# Fitting a Minibinder to a 3-Keto-5-Aminohexanoate Cleavage Enzyme

A site that mixes charged and nonpolar groups poses a chemical problem: a binder must cover the greasy surfaces while compensating the polar groups from which it strips water. The site considered here, formed by loops and strands of a 3-keto-5-aminohexanoate cleavage enzyme from Alphaproteobacteria, was of this kind.

Target sequence: MKESIMTAPCIITVAITGSLPTKADNPAVPITIAEQVESTQEAFEAGATLAHCHVRKDDGTPTSDPERFARLMEGLRKHCPGMIVQLSTGGRSGAGRERGGMLPLKPDMASLATGSVNFPTRVYDNSPDLVGWLAEDMLTYDAKPEVEAFDLSMIFKAVEMASADQIRGPLHVQFVMGVKNAMPVDRSTFEFYVSTLKRLAPDATWTGAGIGKDQITLNHWSLELGGHCRTGLEDNVRLDRRTLAPSNAALVQRVVDLCEQYDRRPASVAEARSLLSLPAAA

Starting 64-residue minibinder: MTELERRFVRQLARLKRRRARENGVDPSPYTDESMEEMYENADDEQLMELYMFYADDIDDDFWF

A model of the two together, with the target as the first chain:
């Protein structure tokens, strides 16, 4: 029997840095490894239990350098004990092995897009071969995927892959809303995503994700419908139109404050790991 | 780049310089040329962020 929408815990993901936001957009965006660790620790203390991570070169530009990921993971394991560490495998189409090059570090989770998206000027290419290769590497290194679903077909694909043991179950899906030429931030569409996943994979967990002004909207909808939340400076640098978010922790606190409205509460580390079928913290 | 894309990127450069000044950050890296180079070399995740994260601050003509 399902109790998830009453007093159920909510896993709060903090997406700390991303690949494009800079200190020009908001001085609180953490760029260096030290800044990322400090910002994540503050977010962890506020109630986040999952960190979605990108790394940057010293000049602030994005990188997929496994050594920088290793340094970030080391800092997070020391200062955020038990926090789930998710490394991004998002990167350039055609990067091949570089997109998964951090997986030998054995993060708790990694992102996996299960289909391609027609951006306005080019295709975000997640070909069947690439999806399969990354999924296979995630099994090899025991990283649980967070499936990034930009459209309904990608939910069906994820279910098929889990059913075929191509990704580690139970399934966890992030509904990414608002991407141009994919699915808009629309309540009826969101409800259909949730109901479809529950019908196809009743044991699956899920997170709703929105960008910019839509971040808080998706936090409300996710809490209301029994899902989990994503926040952080990667996706949104503002508290509102006039106010920059002062930190990742402030964005996390906003989600924590919303939980009570929906009879939810922030998940503890133990709860988050159990819900995602991850090993208990060492 | 198309002329429409060039206009979009130059609007983005102006936005980044304005934000840098407002936030006490050096605006000099965000030239039209440097932002055009970033756009041409952007990976798919950066383009996703551009289309989603900055869309409300940039002229809608680019999108259609």

Each round applied one or two mutations to the running best, initially the starting design. All structures and effects on binding were computed, and none was measured by experiment.

## Round 1: Position 38

In the binder's second helix, the mutation of methionine 38 to phenylalanine replaced a side chain that only grazed target Leu20. Once it was made, the predicted interaction was undermined, and the starting design was kept.

The ring packed against target Leu20 and Pro62, but binder Ala42 lost a backbone hydrogen bond to target Arg122, and binder Glu45 came near the like-charged target Glu148. These costs may have outweighed the added packing.

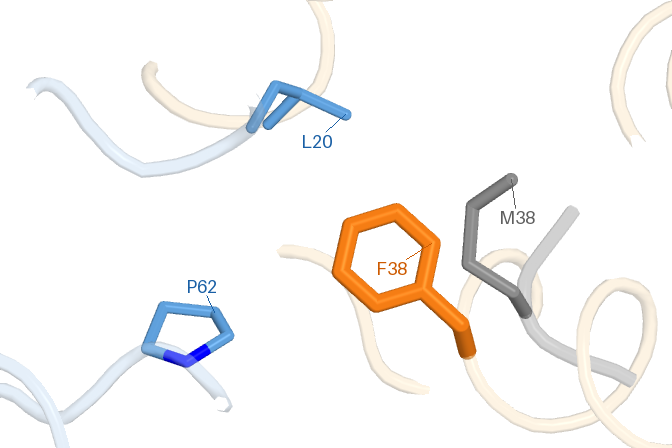
Methionine 38 to phenylalanine beside target Leu20 and Pro62, with the old side chain gray, the new one orange and target residues blue. The close-ups each come from a single predicted structure, whose polar contacts are dashed; only those that persist from model to model count as bonds in the text.

## Round 2: Positions 44 and 45

Two mutations altered the binder's third helix: aspartate 44 to serine and glutamate 45 to lysine. Asp44 had hydrogen-bonded to target Ser93, while Glu45 had bonded to target His54 and lain near target Glu234. Following these mutations, the complex showed greatly improved predicted binding, and this design became the running best.

Ser44 made only glancing contacts, whereas Lys45 lay against target Tyr124 and formed a salt bridge with target Glu148. Placing a positive charge in an acidic pocket plausibly turned repulsion into attraction, although this round could not divide the credit between the mutations.

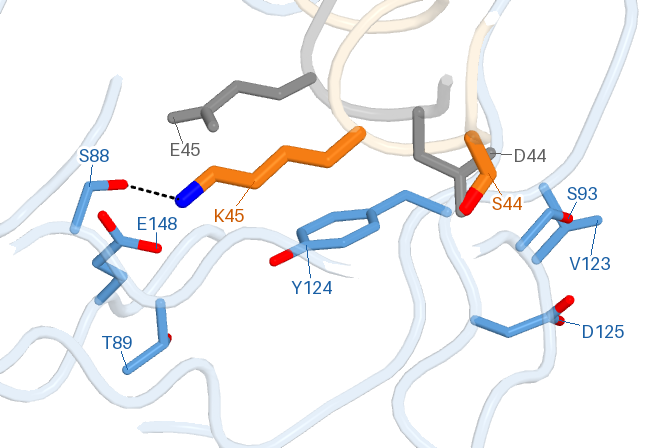
Aspartate 44 to serine and glutamate 45 to lysine, with target Ser93, Tyr124 and Glu148.

## Round 3: Position 5

The mutation of glutamate 5 to leucine, in the binder's first helix, replaced a residue that hydrogen-bonded to target Thr121 and paired with target Arg122. It was expected to weaken binding severely and was discarded.

Leucine merely brushed Thr121. A hydrocarbon side chain can supply neither a hydrogen bond nor a salt bridge, which probably accounted for the loss.

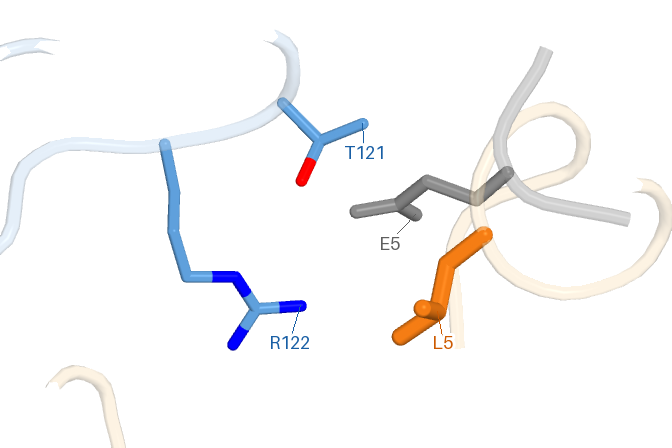
Glutamate 5 to leucine, with target Thr121 and Arg122.

## Round 4: Position 52

In the binder's third helix, methionine 52 to isoleucine changed a residue resting on target Val179 and Ile211. Modeling suggested that the binder lost much affinity, so methionine stayed.

Isoleucine touched the same two residues, and the contacts did not explain the result. Its β-branched side chain may have suited the helix less well than the longer, flexible methionine.

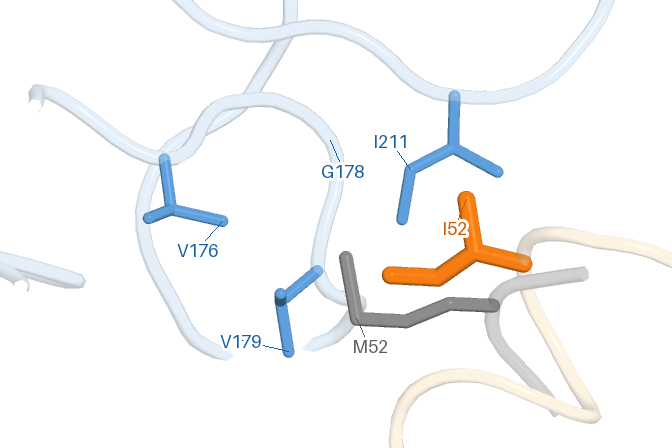
Methionine 52 to isoleucine, with target Val176, Val179 and Ile211.

## Round 5: Positions 44 and 45

Serine 44 to aspartate was combined with lysine 45 to aspartate. The serine had lightly touched target Ser93 and its surroundings, and the lysine had paired with target Glu148. For predicted binding, the combination was highly detrimental, and it was dropped.

Asp44 hydrogen-bonded to target Ser93 and bridged to target Arg99, while Asp45 bonded to target His54 and Ser88. These bonds apparently could not repay the loss of the lysine's salt bridge and the return of negative charge to an acidic pocket, though either mutation could have contributed.

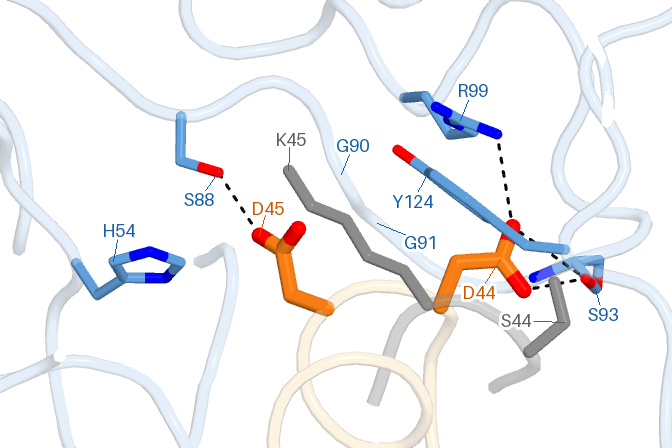
Serine 44 to aspartate and lysine 45 to aspartate, with target His54, Ser88, Ser93 and Arg99.

## Round 6: Position 47

Leucine 47 to tyrosine enlarged a third-helix residue that sat against target Phe119 and Arg122. Its computed effect was to lower affinity sharply, and leucine was retained.

The tyrosine found no stable contact with the target, and neighboring binder Met48 lost its packing against target Val117 and Tyr124. The ring was probably too bulky for the space that leucine had filled.

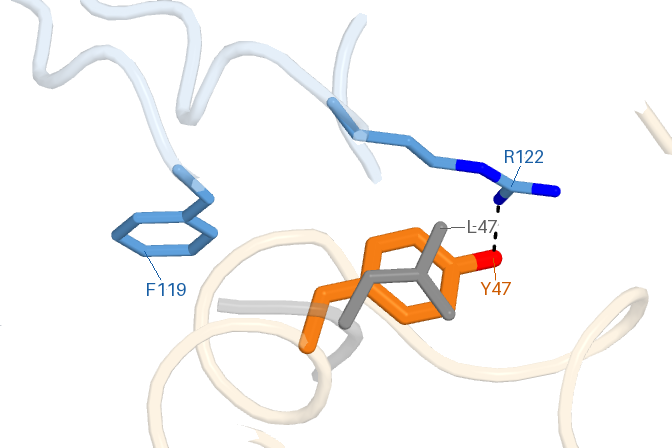
Leucine 47 to tyrosine, with target Phe119 and Arg122.

## Round 7: Positions 45 and 53

Lysine 45 to glutamate accompanied phenylalanine 53 to isoleucine. The lysine had bridged to target Glu148, and the phenylalanine had contacted target Pro21 and Asp235. Once both mutations were made, the modeled interaction was badly undermined, and neither was kept.

Ile53 retained the ring's two partners, but Glu45 lay close to target Glu148 and Glu234. Repulsion among these carboxylates was a likely cause, although a cost from isoleucine could not be excluded.

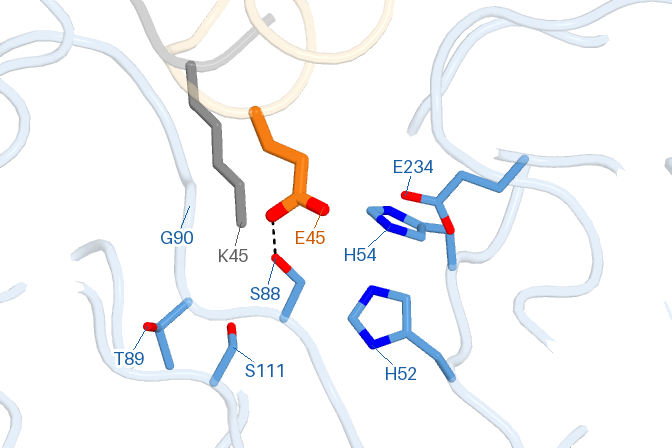
Lysine 45 to glutamate, with target His54, Ser88, Gly90 and Glu234.

## Round 8: Position 45

Lysine 45 to methionine substituted an uncharged chain of similar shape for the partner of target Tyr124 and Glu148. Following this mutation, the complex showed greatly impaired predicted binding, so lysine remained.

Methionine packed against target Gly90 and Tyr124 but could form no salt bridge. Because this mutation stood alone, it suggested that the positive charge itself mattered and that filling the pocket was insufficient.

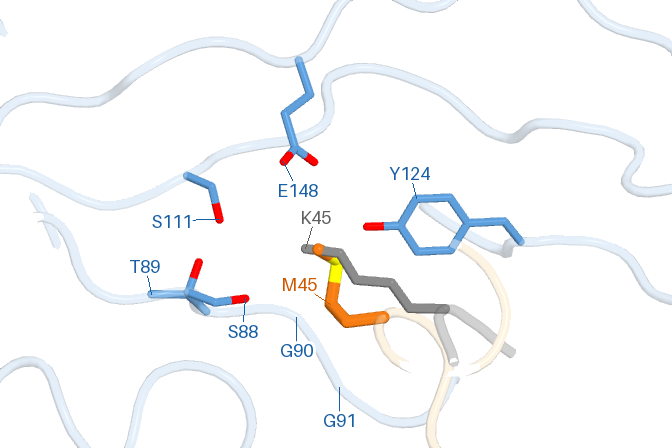
Lysine 45 to methionine, with target Gly90, Tyr124 and Glu148.

## Round 9: Position 53

Phenylalanine 53 to leucine reduced the third-helix side chain that lay against target Pro21 and Asp235. The mutation was expected to improve binding, and it joined Ser44 and Lys45 in the running best.

Leucine kept both contacts and added target Leu20 and Ile211. The smaller side chain may have settled among these nonpolar groups more readily than a flat, rigid ring.

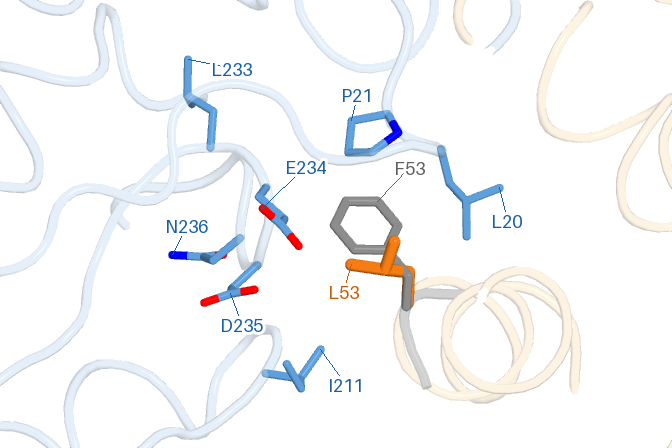
Phenylalanine 53 to leucine, with target Leu20, Pro21, Ile211 and Asp235.

## Round 10: Positions 49 and 51

Glutamate 49 to leucine was paired with tyrosine 51 to phenylalanine in the third helix. Glu49 had lain near target Glu234, while Tyr51 had covered target Phe119, Pro120 and Thr121 and hydrogen-bonded to the last. Modeling suggested a large loss of affinity, and the pair was rejected.

The binder could not be placed reliably, so there were no new contacts to interpret. Any relief of charge repulsion was apparently outweighed, but neither mutation could be singled out.

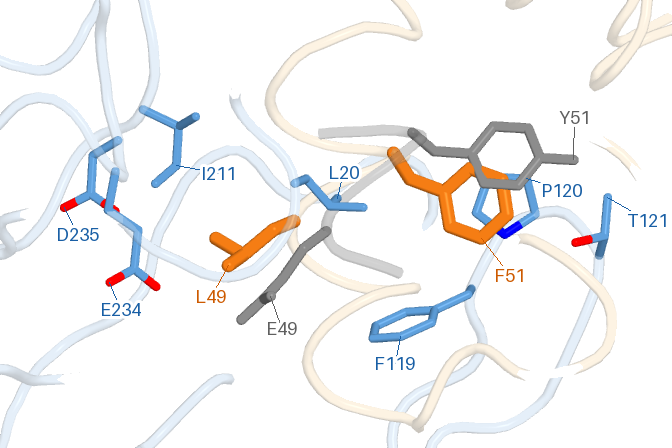
Glutamate 49 to leucine and tyrosine 51 to phenylalanine, with target Phe119, Thr121 and Glu234.

## Round 11: Positions 44 and 46

Serine 44 to proline and glutamine 46 to glutamate changed binder residues that now touched target Tyr124 and Ser19, respectively. For predicted binding, the pair was detrimental, and the running best stood.

Pro44 met target Phe119, and Glu46 formed a salt bridge with target Arg92. Elsewhere, binder Tyr39 lost its hydrogen bond to target Thr121, and binder Asp56 its salt bridge to target Lys180. The local gains may have come at the price of a shifted interface.

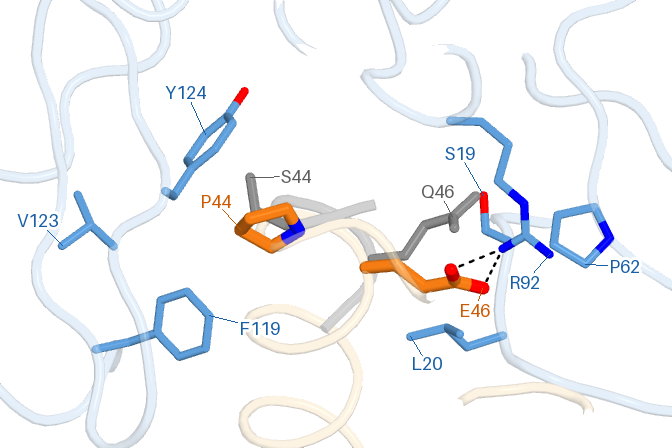
Serine 44 to proline and glutamine 46 to glutamate, with target Ser19, Arg92, Phe119 and Tyr124.

## Round 12: Position 5

Glutamate 5 to tyrosine put an aromatic side chain where the binder had bonded to target Thr121 and Arg122. In the model, this lowered affinity steeply, and glutamate was kept.

No dependable arrangement of the complex emerged. Taken with the leucine result, the outcome suggested a need for the carboxylate, whose charge a tyrosine hydroxyl cannot replace.

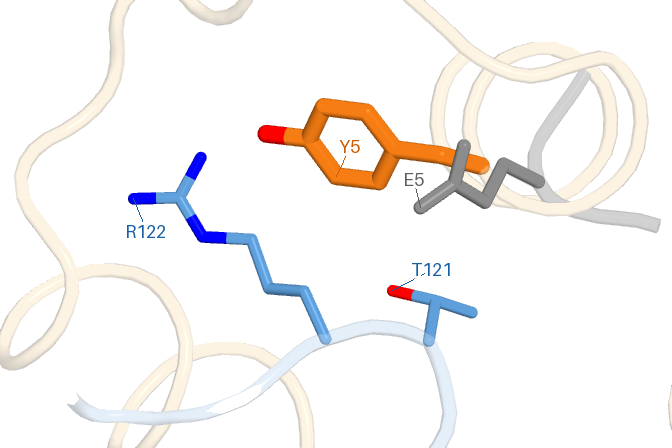
Glutamate 5 to tyrosine, with target Thr121 and Arg122.

## Round 13: Positions 43 and 46

Aspartate 43 to serine, in the loop before the binder's third helix, came with glutamine 46 to glutamate. Asp43 had hydrogen-bonded to the backbone of target Gly91, and Gln46 had touched target Ser19. Once these mutations were made, the predicted interaction was roughly preserved, and the running best was left in place.

Ser43 only skimmed the target, while Glu46 kept the Ser19 contact and bridged to target Arg92. The gain and the loss may have canceled.

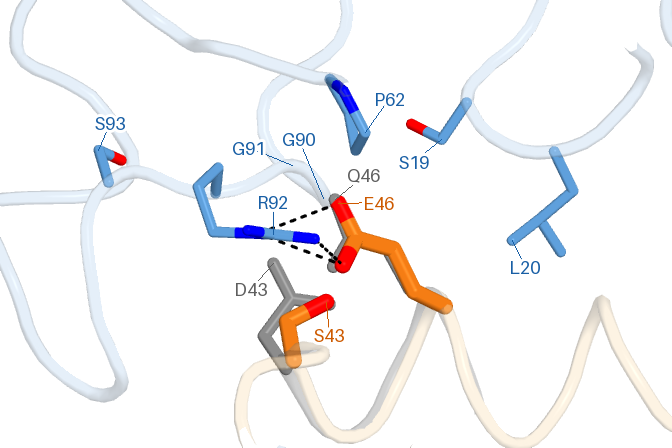
Aspartate 43 to serine and glutamine 46 to glutamate, with target Ser19, Gly91 and Arg92.

## Round 14: Position 46

Glutamine 46 to aspartate shortened and charged the side chain beside target Ser19. Following this mutation, computed binding was severely impaired, and glutamine stayed.

Aspartate hydrogen-bonded to Ser19 and touched target Pro62, but lacked the bridge to target Arg92 that glutamate had twice formed. The shorter acid may therefore have brought an uncompensated charge into the interface.

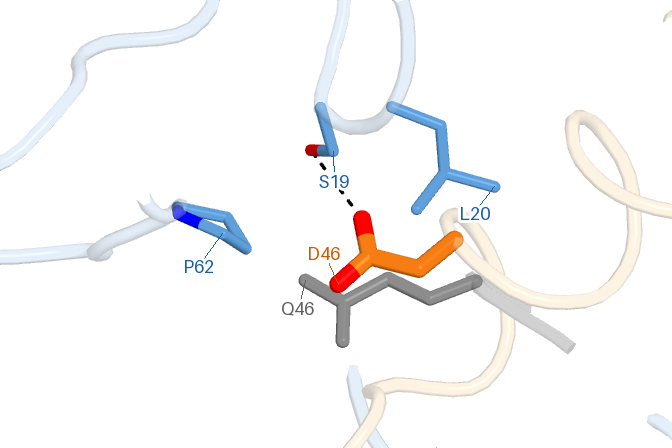
Glutamine 46 to aspartate, with target Ser19, Leu20 and Pro62.

## Round 15: Positions 16 and 44

Lysine 16 to leucine, in the first helix, was combined with serine 44 to aspartate. Lys16 had hydrogen-bonded to target Thr22 and paired with target Asp25, while Ser44 had rested on target Tyr124. The combination was expected to weaken binding greatly and was set aside.

The binder's position was too uncertain to read contacts from. Leucine could not have kept the lysine's polar bonds, but the aspartate's share of the loss remained unknown.

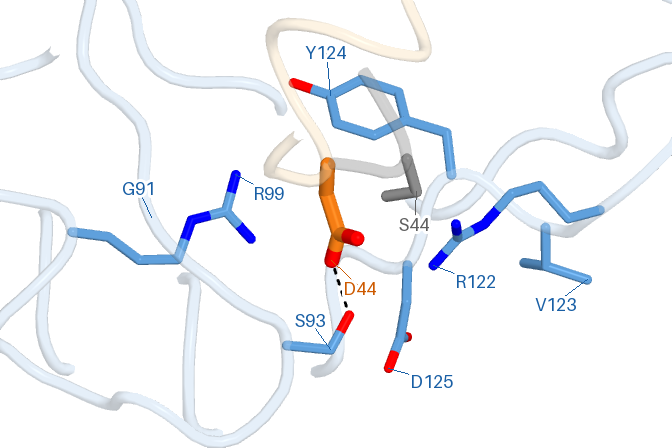
Serine 44 to aspartate, with target Ser93, Arg99 and Tyr124.

## Round 16: Position 51

Tyrosine 51 to phenylalanine, now made alone, removed the hydroxyl from a residue that hydrogen-bonded to target Thr121. Modeling suggested that affinity fell sharply, so tyrosine was retained.

The ring still covered target Phe119, Pro120 and Thr121, but its hydrogen bond was gone, as was that from binder Glu5 to the same threonine. The hydroxyl probably helped to organize a small polar network around this target loop.

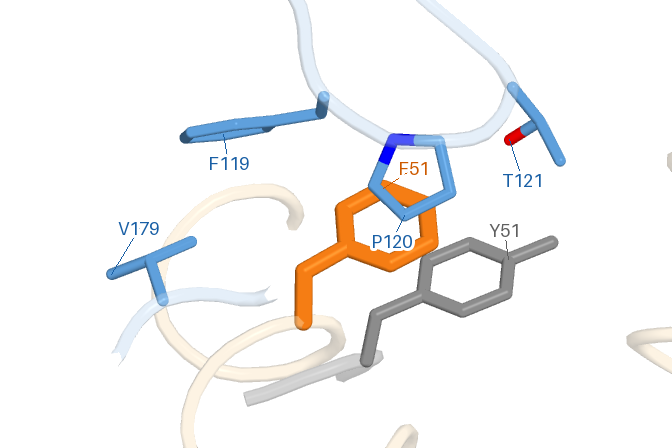
Tyrosine 51 to phenylalanine, with target Phe119, Pro120 and Thr121.

## The final design and the target's preferences

The best design overall came from round 9 and carried aspartate 44 to serine, glutamate 45 to lysine and phenylalanine 53 to leucine. Its predicted binding was far better than that of the starting design, and its interface was modeled with confidence.

Final sequence: MTELERRFVRQLARLKRRRARENGVDPSPYTDESMEEMYENADSKQLMELYMLYADDIDDDFWF

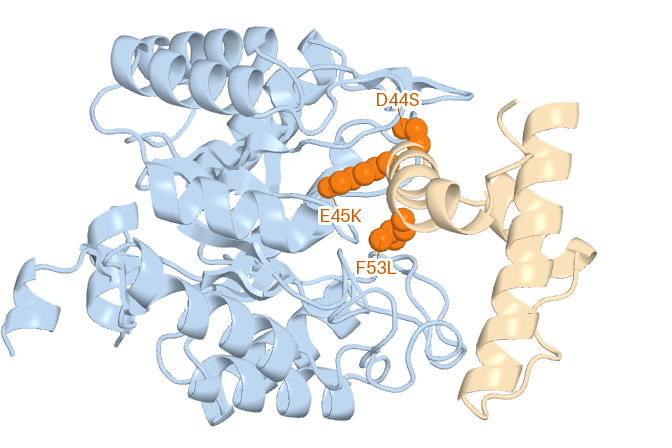
The final complex, with the target pale blue, the binder pale orange and side chains that differ from the start as orange spheres.

The predictions favored a binder whose third helix carried most of the interface, with a positive charge at position 45 facing target Glu148 and serine beside it at 44, although serine's contribution was never isolated. Nonpolar shape mattered at binder positions 47, 52 and 53, where leucine, methionine and leucine fared best. Binder Met48 also packed extensively but was never varied.

Around target Thr121 and Arg122, the predictions favored polar partners, namely glutamate at binder position 5 and tyrosine at 51. They also supported keeping binder Lys16 opposite target Asp25, though only through a paired mutation. They disfavored an acid or methionine at binder position 45, aspartate at 46, isoleucine at 52, the aromatic replacements tried at 38 and 47, and removal of the polar groups that engaged target Thr121.